A lone tryptophan sits just beyond a short serine-proline-glycine loop in the target, the molybdopterin synthase sulfur carrier subunit from Betaproteobacteria. That loop and its flanking helices formed the center of the site for an antibody Fv, whose residues are numbered sequentially along each chain. All structures and effects described here were computed from predicted complexes and their interfaces, and none was measured.

Target sequence: MHIQVKFFASLREKLGVSQMSLDLPHEVKTIGDLRLELAKYSPGWDEIFAPQQNMRAAQHQVMVESTTLLEDGAEIAFFPPVTGG

Starting design: VH: DVQLQESGPSLVKPSQTLSLTCSVTGDSISRHYISWIRKFPGNRLEYMGFVQGPIGEYYNPSLKSRISITRDTSKNQYYLDLNSVTTEDTATYYCANGAMMYWGQGTLVTVSA VL: DIVLTQSPATLSVTPGNSVSLSCRASQSVGKALHWYQQKSHESPRLLIKYAKTLQSGIPSRFSGSGSGTDFTLSINSVETEDFGMYFCQQRYTKSVTFGGGTKLEIK

Predicted complex (target, then binder):
């Protein structure tokens, strides 16, 4: 499965990368699975992409949940956590 | 199960380039970051840098002018080149993957005239 | 770079006694502090990740605590197999660093 991933706002600054093209293994099927895969890419990313981080995602510019299935060729966008304070 | 093994020369002369290979076997590891770490005489550990496919490389600033970390995905091998070595580069060199849960056995490299 | 200072440099203990090893960071690393054991002629072994998460296969006599800048590795009732070097490591940034180590030796 091949996808494009984009990172926005303070998330882009924390990661030091604005976008990437990924060839995902068969076992990576959902937005949540993608976050766990990205957590393995660099020192410090496991905390950033941790499930308890209230990170927002979109697939093809439509906001989605962590259980949403990835589509081959999709553009996935991640946004920083939204907190009440 | 991930297995890593370092290989290369055990003796390098000053001013030469130290070149090491990390060979990796096991499941689904090519997309994790691969790190190089060295241990000096006296038990000091130094992180040298990492390579990861989609995001490229990172080098310790203290080594940045001399270090190159690359990979060949078709061979599942990762490479460390350290240019212009001195006796102060004598160390045991390790490669590691994941959150540095799996380490190679290490290879001692001596820099001596 | 984030400097990790480990103390003491050497800790002599009689088996059966408990010990604590200290790691202090020059700036906050949150919980991104990990502990390794290295015995002579072996590669480092991950004991604890994220300050307090004990790794599979590591005896329960090992525990970790702390956050921010002050971290502790505790060994309750030291066994003879525990002697060796202990290193803390931070992975809060891409600029990964290690502490200078604590040598745990038999008294």
């Amino acid at each position: 499965m091949h996808i494009q991933v984009k990172f926005f706002a303070s998330l882009r600054e924390k990661l030091g990368v604005s976008q990437m093209s990924l060839d995902l293994p068969h076992e990576v099927k959902t937005i949540g699975d993608l976050r766990l895969e990205l957590a393995k890419y660099s020192p410090g990313w496991d905390e950033i992409f941790a499930p308890q981080q209230n990170m927002r995602a979109a697939q093809h510019q439509v906001m989605v949940e962590s259980t949403t299935l990835l589509e081959d060729g999709a553009e996935i966008a991640f946004f920083p956590p939204v907190t009440g304070g | 199960d991930v297995q890593l093994q370092e290989s290369g020369p055990s003796l390098v002369k000053p001013s030469q380039t130290l070149s090491l290979t990390c060979s990796v076997t096991g499941d689904s590891i090519s997309r994790h970051y691969i790190s190089w770490i060295r241990k000096f005489p006296g038990n000091r550990l130094e992180y040298m840098g990492f390579v990861q496919g989609p995001i490229g490389e990172y080098y310790n600033p203290s080594l940045k002018s001399r270090i190159s970390i690359t990979r060949d995905t078709s061979k599942n091998q990762y490479y460390l080149d350290l240019n212009s070595v001195t006796t102060e580069d004598t160390a045991t060199y390790y490669c590691a993957n994941g959150a540095m849960m799996y380490w190679g056995q290490g290879t001692l490299v001596t820099v001596s005239a | 770079d984030i400097v990790l200072t480990q103390s003491p440099a050497t800790l002599s203990v009689t088996p059966g006694n408990s010990v604590s090893l200290s790691c202090r960071a020059s700036q906050s690393v949150g919980k991104a502090l990990h502990w390794y054991q290295q015995k002579s002629h072996e590669s480092p072994r991950l004991l604890i990740k994220y300050a307090k998460t004990l790794q599979s296969g590591i005896p329960s006599r090992f525990s970790g605590s702390g956050s921010g800048t002050d971290f502790t590795l505790s060994i309750n009732s030291v066994e003879t197999e525990d002697f060796g070097m202990y290193f803390c490591q931070q992975r809060y940034t891409k600029s990964v660093t290690f502490g200078g180590g604590t040598k745990l030796e038999i008294k």

The first variant examined heavy Y33G, and predicted binding was diminished by it. In the parent, meaning the best design so far, this CDR-H1 tyrosine lay against target Lys40, Tyr41, Ser42 and Pro43, where a helix runs into the loop. With glycine, no reliable pose emerged. Removing the ring probably cost a broad contact surface, and the starting design remained the parent.

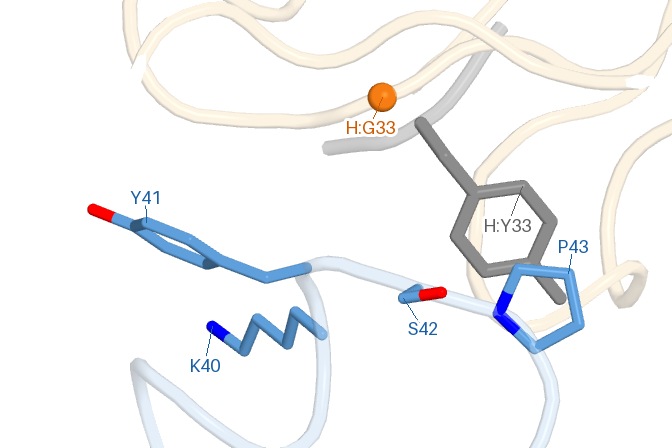
Heavy Y33G beside target Lys40 to Pro43, with the old side chain in gray, the new residue in orange and target residues in blue. Each close-up shows one of several predicted models, with close polar atoms joined by dashes; the description keeps to bonds found in a majority of the models.

Predicted binding after heavy Q52W was far worse than that of the parent. The CDR-H2 glutamine had rested on target Tyr41, whereas the tryptophan variant could not be placed with confidence. An aromatic partner for tyrosine can be favorable, but the rigid indole may have needed more room than this position offered.

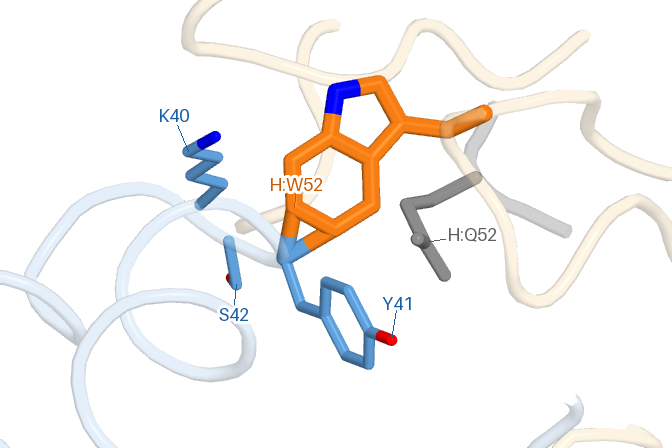
Heavy Q52W with target Lys40, Tyr41 and Ser42.

When light Y50H was made, computed binding stayed about level. The CDR-L2 tyrosine had leaned on target Asp46 and formed a hydrogen bond to it, while the shorter histidine only grazed Asp46 and Glu47. The hydrogen bond therefore seemed to be worth little, perhaps because water could take its place. Tyrosine was retained.

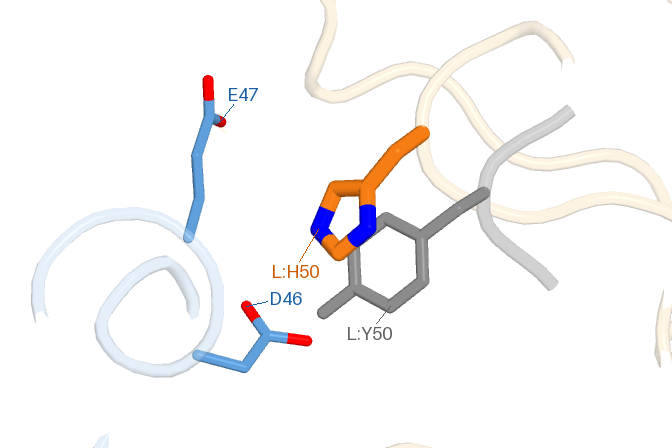
Light Y50H with target Asp46 and Glu47.

In terms of predicted binding, light Y92R was an improvement over the parent. This CDR-L3 tyrosine had made only glancing contact with target Gly44 and Glu47. Arginine formed a salt bridge with Glu47, so the gain plausibly came from bringing a long, positively charged side chain to an acidic part of the helix. The swap was carried forward.

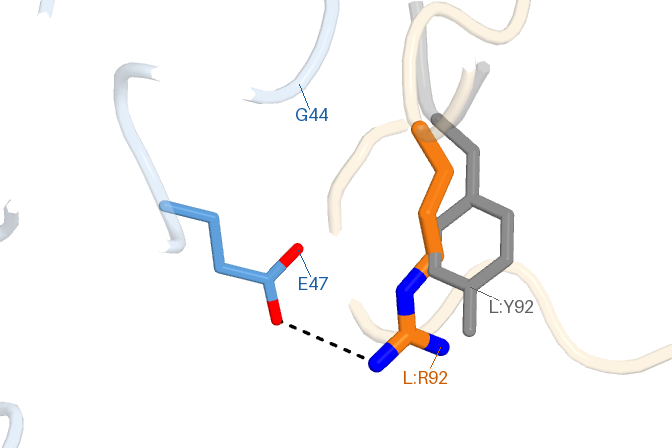
Light Y92R with target Gly44 and Glu47.

The next variant tested light R91M, which weakened modelled binding. This CDR-L3 arginine had shared a backbone-to-backbone hydrogen bond with target Gly44, and the methionine variant gave no dependable pose. Methionine has the same backbone groups, so that contact did not explain the loss. The arginine side chain may have helped hold the loop in position, and it was kept.

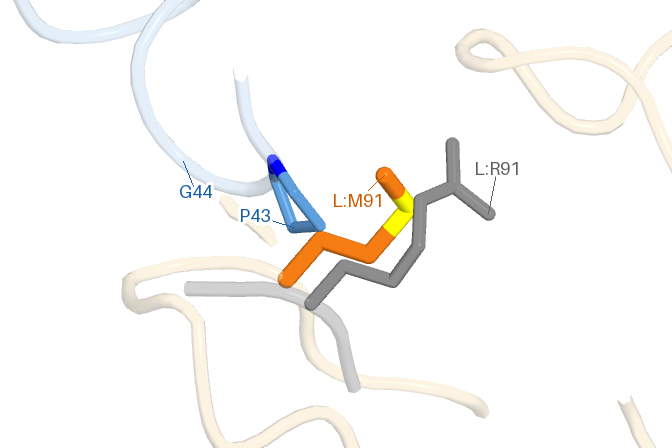
Light R91M with target Pro43 and Gly44.

Binding after light S95L was predicted to be better than that of the parent. Neither serine nor leucine at this CDR-L3 position touched the target consistently, leaving the gain unexplained by contacts. Leucine might have steadied the loop through packing within the antibody. The new parent carried light Y92R+S95L.

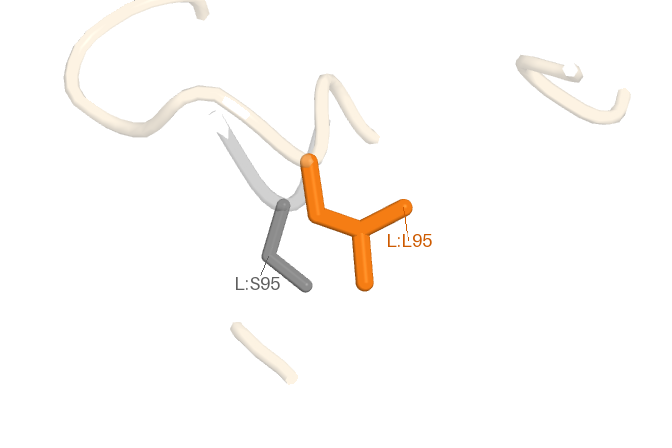
Light S95L, with no target residue near enough to be drawn.

With heavy R31M, predicted binding fell steeply. In the parent, this CDR-H1 arginine lay against target Pro25 and Glu37 and formed salt bridges with Glu27 and Glu37, although it also came close to the like charge of Lys40. The methionine variant had no trustworthy pose. Since methionine preserves much of the length but none of the charge, attraction to the glutamates probably outweighed any repulsion from the lysine. Arginine stayed.

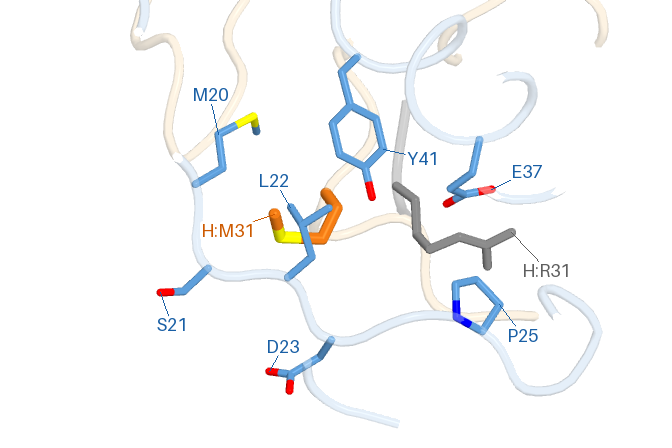
Heavy R31M with nearby target residues, including Leu22, Pro25, Glu37 and Tyr41.

For computed binding, heavy Y33S was a large step backward from the parent. The tyrosine still covered target Lys40 through Pro43, and in this parent its backbone also formed a hydrogen bond with the backbone of Lys40. Serine left the complex without a convincing arrangement, suggesting that a hydroxyl on a short side chain could not stand in for the ring.

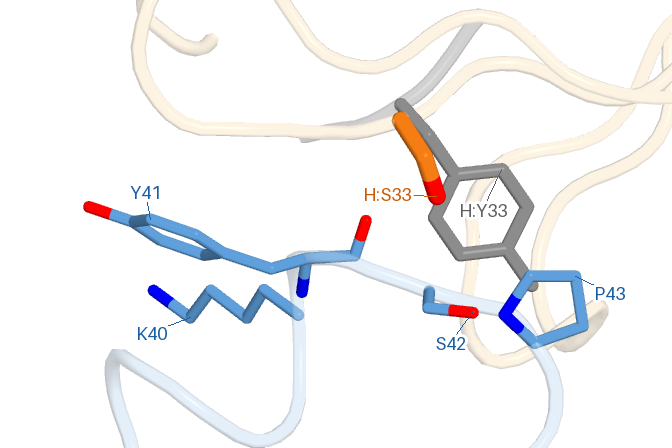
Heavy Y33S with target Lys40, Tyr41, Ser42 and Pro43.

Heavy Y33G was then examined again, now alongside the retained light-chain swaps, and predicted binding was greatly diminished. As before, tyrosine spanned target Lys40 through Pro43 in the parent, and the glycine variant could not be positioned reliably. The gains in CDR-L3 had apparently not made this heavy-chain contact dispensable.

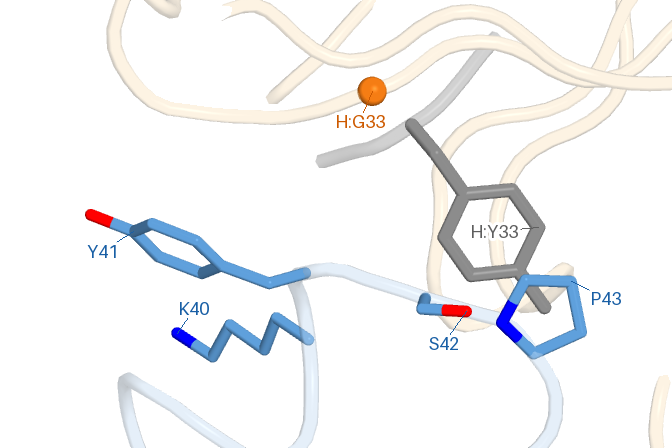
Heavy Y33G with the target stretch from Lys40 to Pro43.

Modelled binding after light R92K was on par with that of the parent. Lysine formed a salt bridge with target Glu47, just as arginine had. Together with the earlier replacement of tyrosine, this suggested that the useful feature was a positive charge within reach of the glutamate, and that either side chain could supply it. The parent kept arginine.

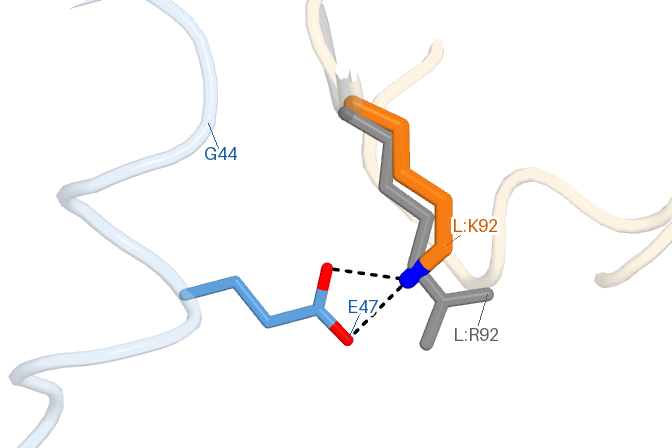
Light R92K with target Gly44 and Glu47.

When heavy Y33T was introduced, predicted binding dropped sharply. The tyrosine's packing along target Lys40 through Pro43 and its backbone bond to Lys40 gave way to an uncertain pose. Threonine offers slightly more nonpolar surface than serine, but it branches near the backbone and has little reach. Glycine, serine and threonine thus all pointed to a need for a large side chain here, and none was adopted.

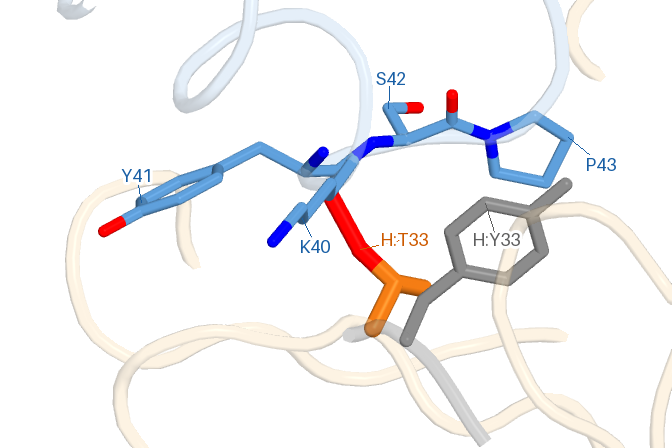
Heavy Y33T with target Lys40, Tyr41, Ser42 and Pro43.

In terms of expected binding, light K94T was a major setback relative to the parent. This CDR-L3 lysine had made a hydrogen bond to the backbone of target Leu15, in a helix separate from those flanking the central loop. No confident placement was found with threonine, which can form hydrogen bonds but was probably too short to span the gap. Lysine was retained.

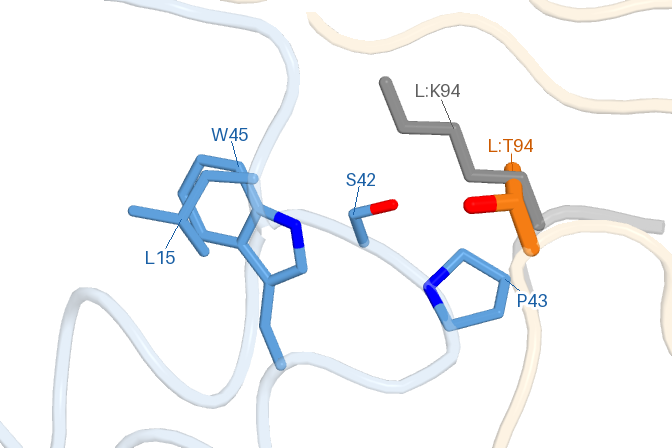
Light K94T with target Leu15, Ser42, Pro43 and Trp45.

The following variant examined heavy H32W + light A32Y, and predicted binding was enhanced by the pair. In CDR-H1, tryptophan rested against target Lys40 as histidine had, offering a larger ring to the lysine's hydrocarbon stem. In CDR-L1, alanine had made no lasting contact, whereas tyrosine reached target Asp46 and Glu47. Light Arg92 also gained packing against Glu47, its salt-bridge partner.

The fuller coverage of the acidic patch and the larger ring at target Lys40 could each have helped. Neither swap was tested alone, so the credit could not be divided, and both passed into the new parent.

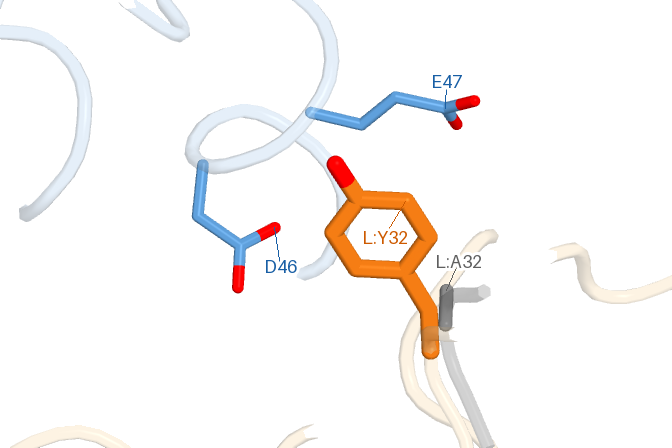
Light A32Y, one of the paired swaps, with target Asp46 and Glu47.

Computed binding after heavy G56I was far worse than that of this parent. The CDR-H2 glycine had no persistent target contact, and the isoleucine variant yielded no reliable pose, so no lost contact accounted for the result. Glycine permits turns that branched residues resist. The swap may have distorted the loop that presented heavy Pro54 and Ile55 to the target, and it was discarded.

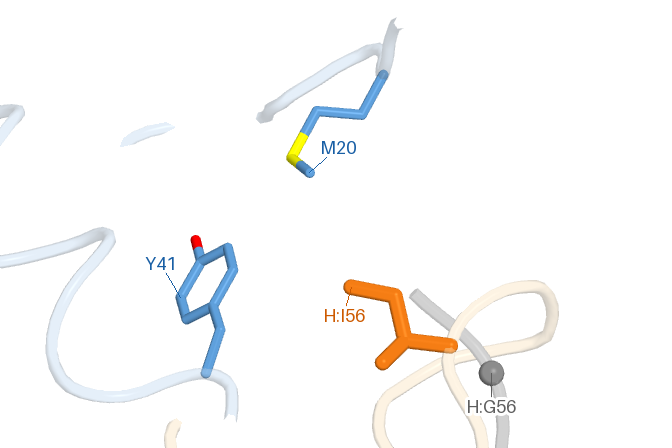
Heavy G56I laid onto the parent's pose, with target Met20 and Tyr41.

When heavy G98V was made, predicted binding went far down. This CDR-H3 glycine likewise lacked a steady contact, and the valine variant could not be confidently placed. Direct contacts again offered no explanation, though valine might have crowded neighboring residues or strained the short loop. Glycine stayed.

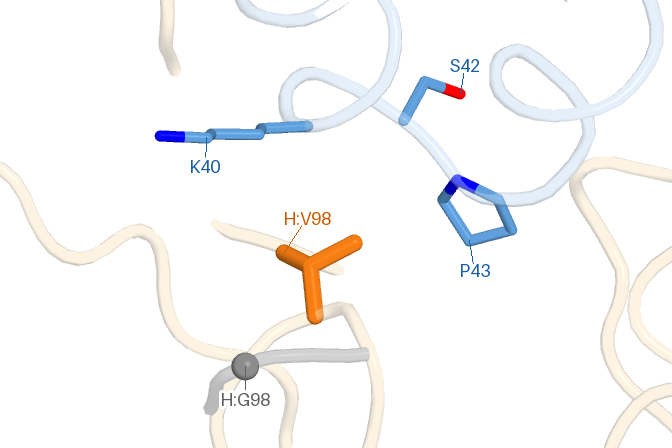
Heavy G98V laid onto the parent's pose, with target Lys40, Ser42 and Pro43.

For modelled binding, light K94E was a long step backward from the parent. Lysine's hydrogen bond to the backbone of target Leu15 was again at stake, and the glutamate variant produced no dependable pose. A carboxylate cannot donate a hydrogen bond to a backbone carbonyl. Both this result and that for threonine were consistent with a need for a long, positively charged donor, and lysine was kept.

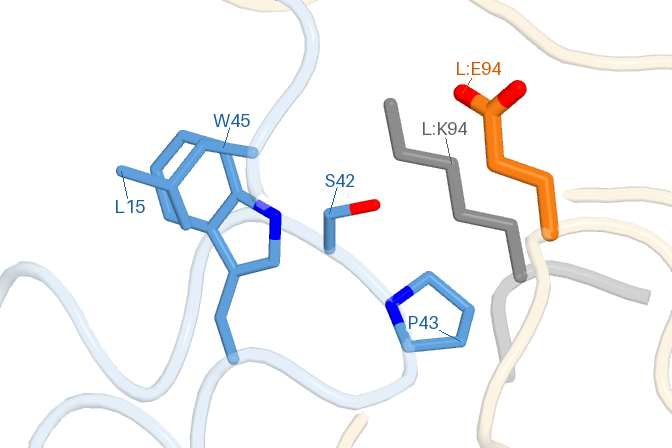
Light K94E with target Leu15, Ser42, Pro43 and Trp45.

Light R91Y was examined next, and it greatly reduced predicted binding. The parent's arginine made its backbone hydrogen bond to target Gly44, while the tyrosine variant's position remained uncertain. As with methionine, a backbone contact alone could not explain a side-chain preference. Neither a flexible nonpolar chain nor an aromatic ring had substituted, suggesting that arginine's charge or shape supported the local structure.

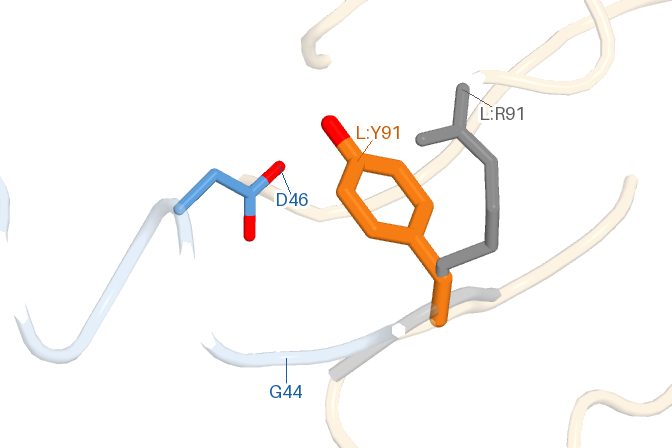
Light R91Y laid onto the parent's pose, with target Gly44 and Asp46.

The best design overall carried heavy H32W together with light A32Y+Y92R+S95L. It was predicted to bind far better than the starting design, although confidence in its modelled interface was only moderate.

Final design: VH: DVQLQESGPSLVKPSQTLSLTCSVTGDSISRWYISWIRKFPGNRLEYMGFVQGPIGEYYNPSLKSRISITRDTSKNQYYLDLNSVTTEDTATYYCANGAMMYWGQGTLVTVSA VL: DIVLTQSPATLSVTPGNSVSLSCRASQSVGKYLHWYQQKSHESPRLLIKYAKTLQSGIPSRFSGSGSGTDFTLSINSVETEDFGMYFCQQRRTKLVTFGGGTKLEIK

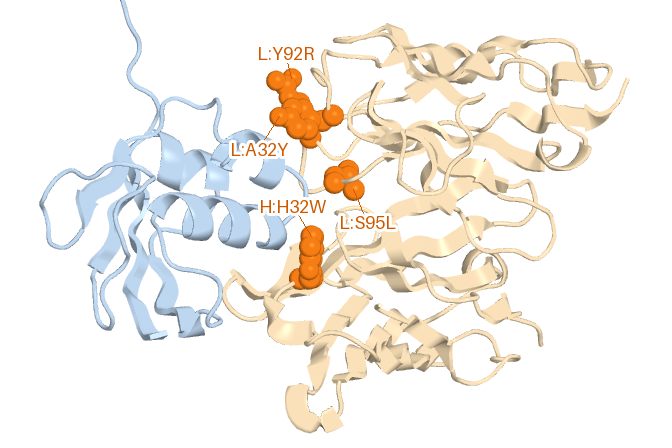
The whole final complex, with the target in pale blue, the binder in pale orange and the side chains that differ from the start as orange spheres.

Taken together, the predictions favored a binder that covered the target's central loop with large side chains and placed positive charge around it. At the center, they favored tyrosine at heavy 33, lying across target Lys40 through Pro43. Heavy Phe50 and light Val96 also met Pro43, while heavy Pro54 and Ile55 covered a nonpolar target patch of Val17, Met20, Leu22, Tyr41 and Trp45, though these binder positions were never varied.

Around that core, the predictions favored arginine at heavy 31 for target Glu27 and Glu37, arginine or lysine at light 92 for target Glu47, lysine at light 94 for the backbone of target Leu15, and arginine at light 91 beside target Gly44. They also favored the aromatic residues heavy Trp32 and light Tyr32 as a pair, and leucine at light 95 despite its lack of steady contact. Light 50 accepted either tyrosine or histidine. The changes to avoid, by these predictions, were shrinking heavy Tyr33, removing the positive charge at heavy 31, light 91 or light 94, putting tryptophan in place of heavy Gln52, and replacing heavy Gly56 or Gly98 with a branched side chain.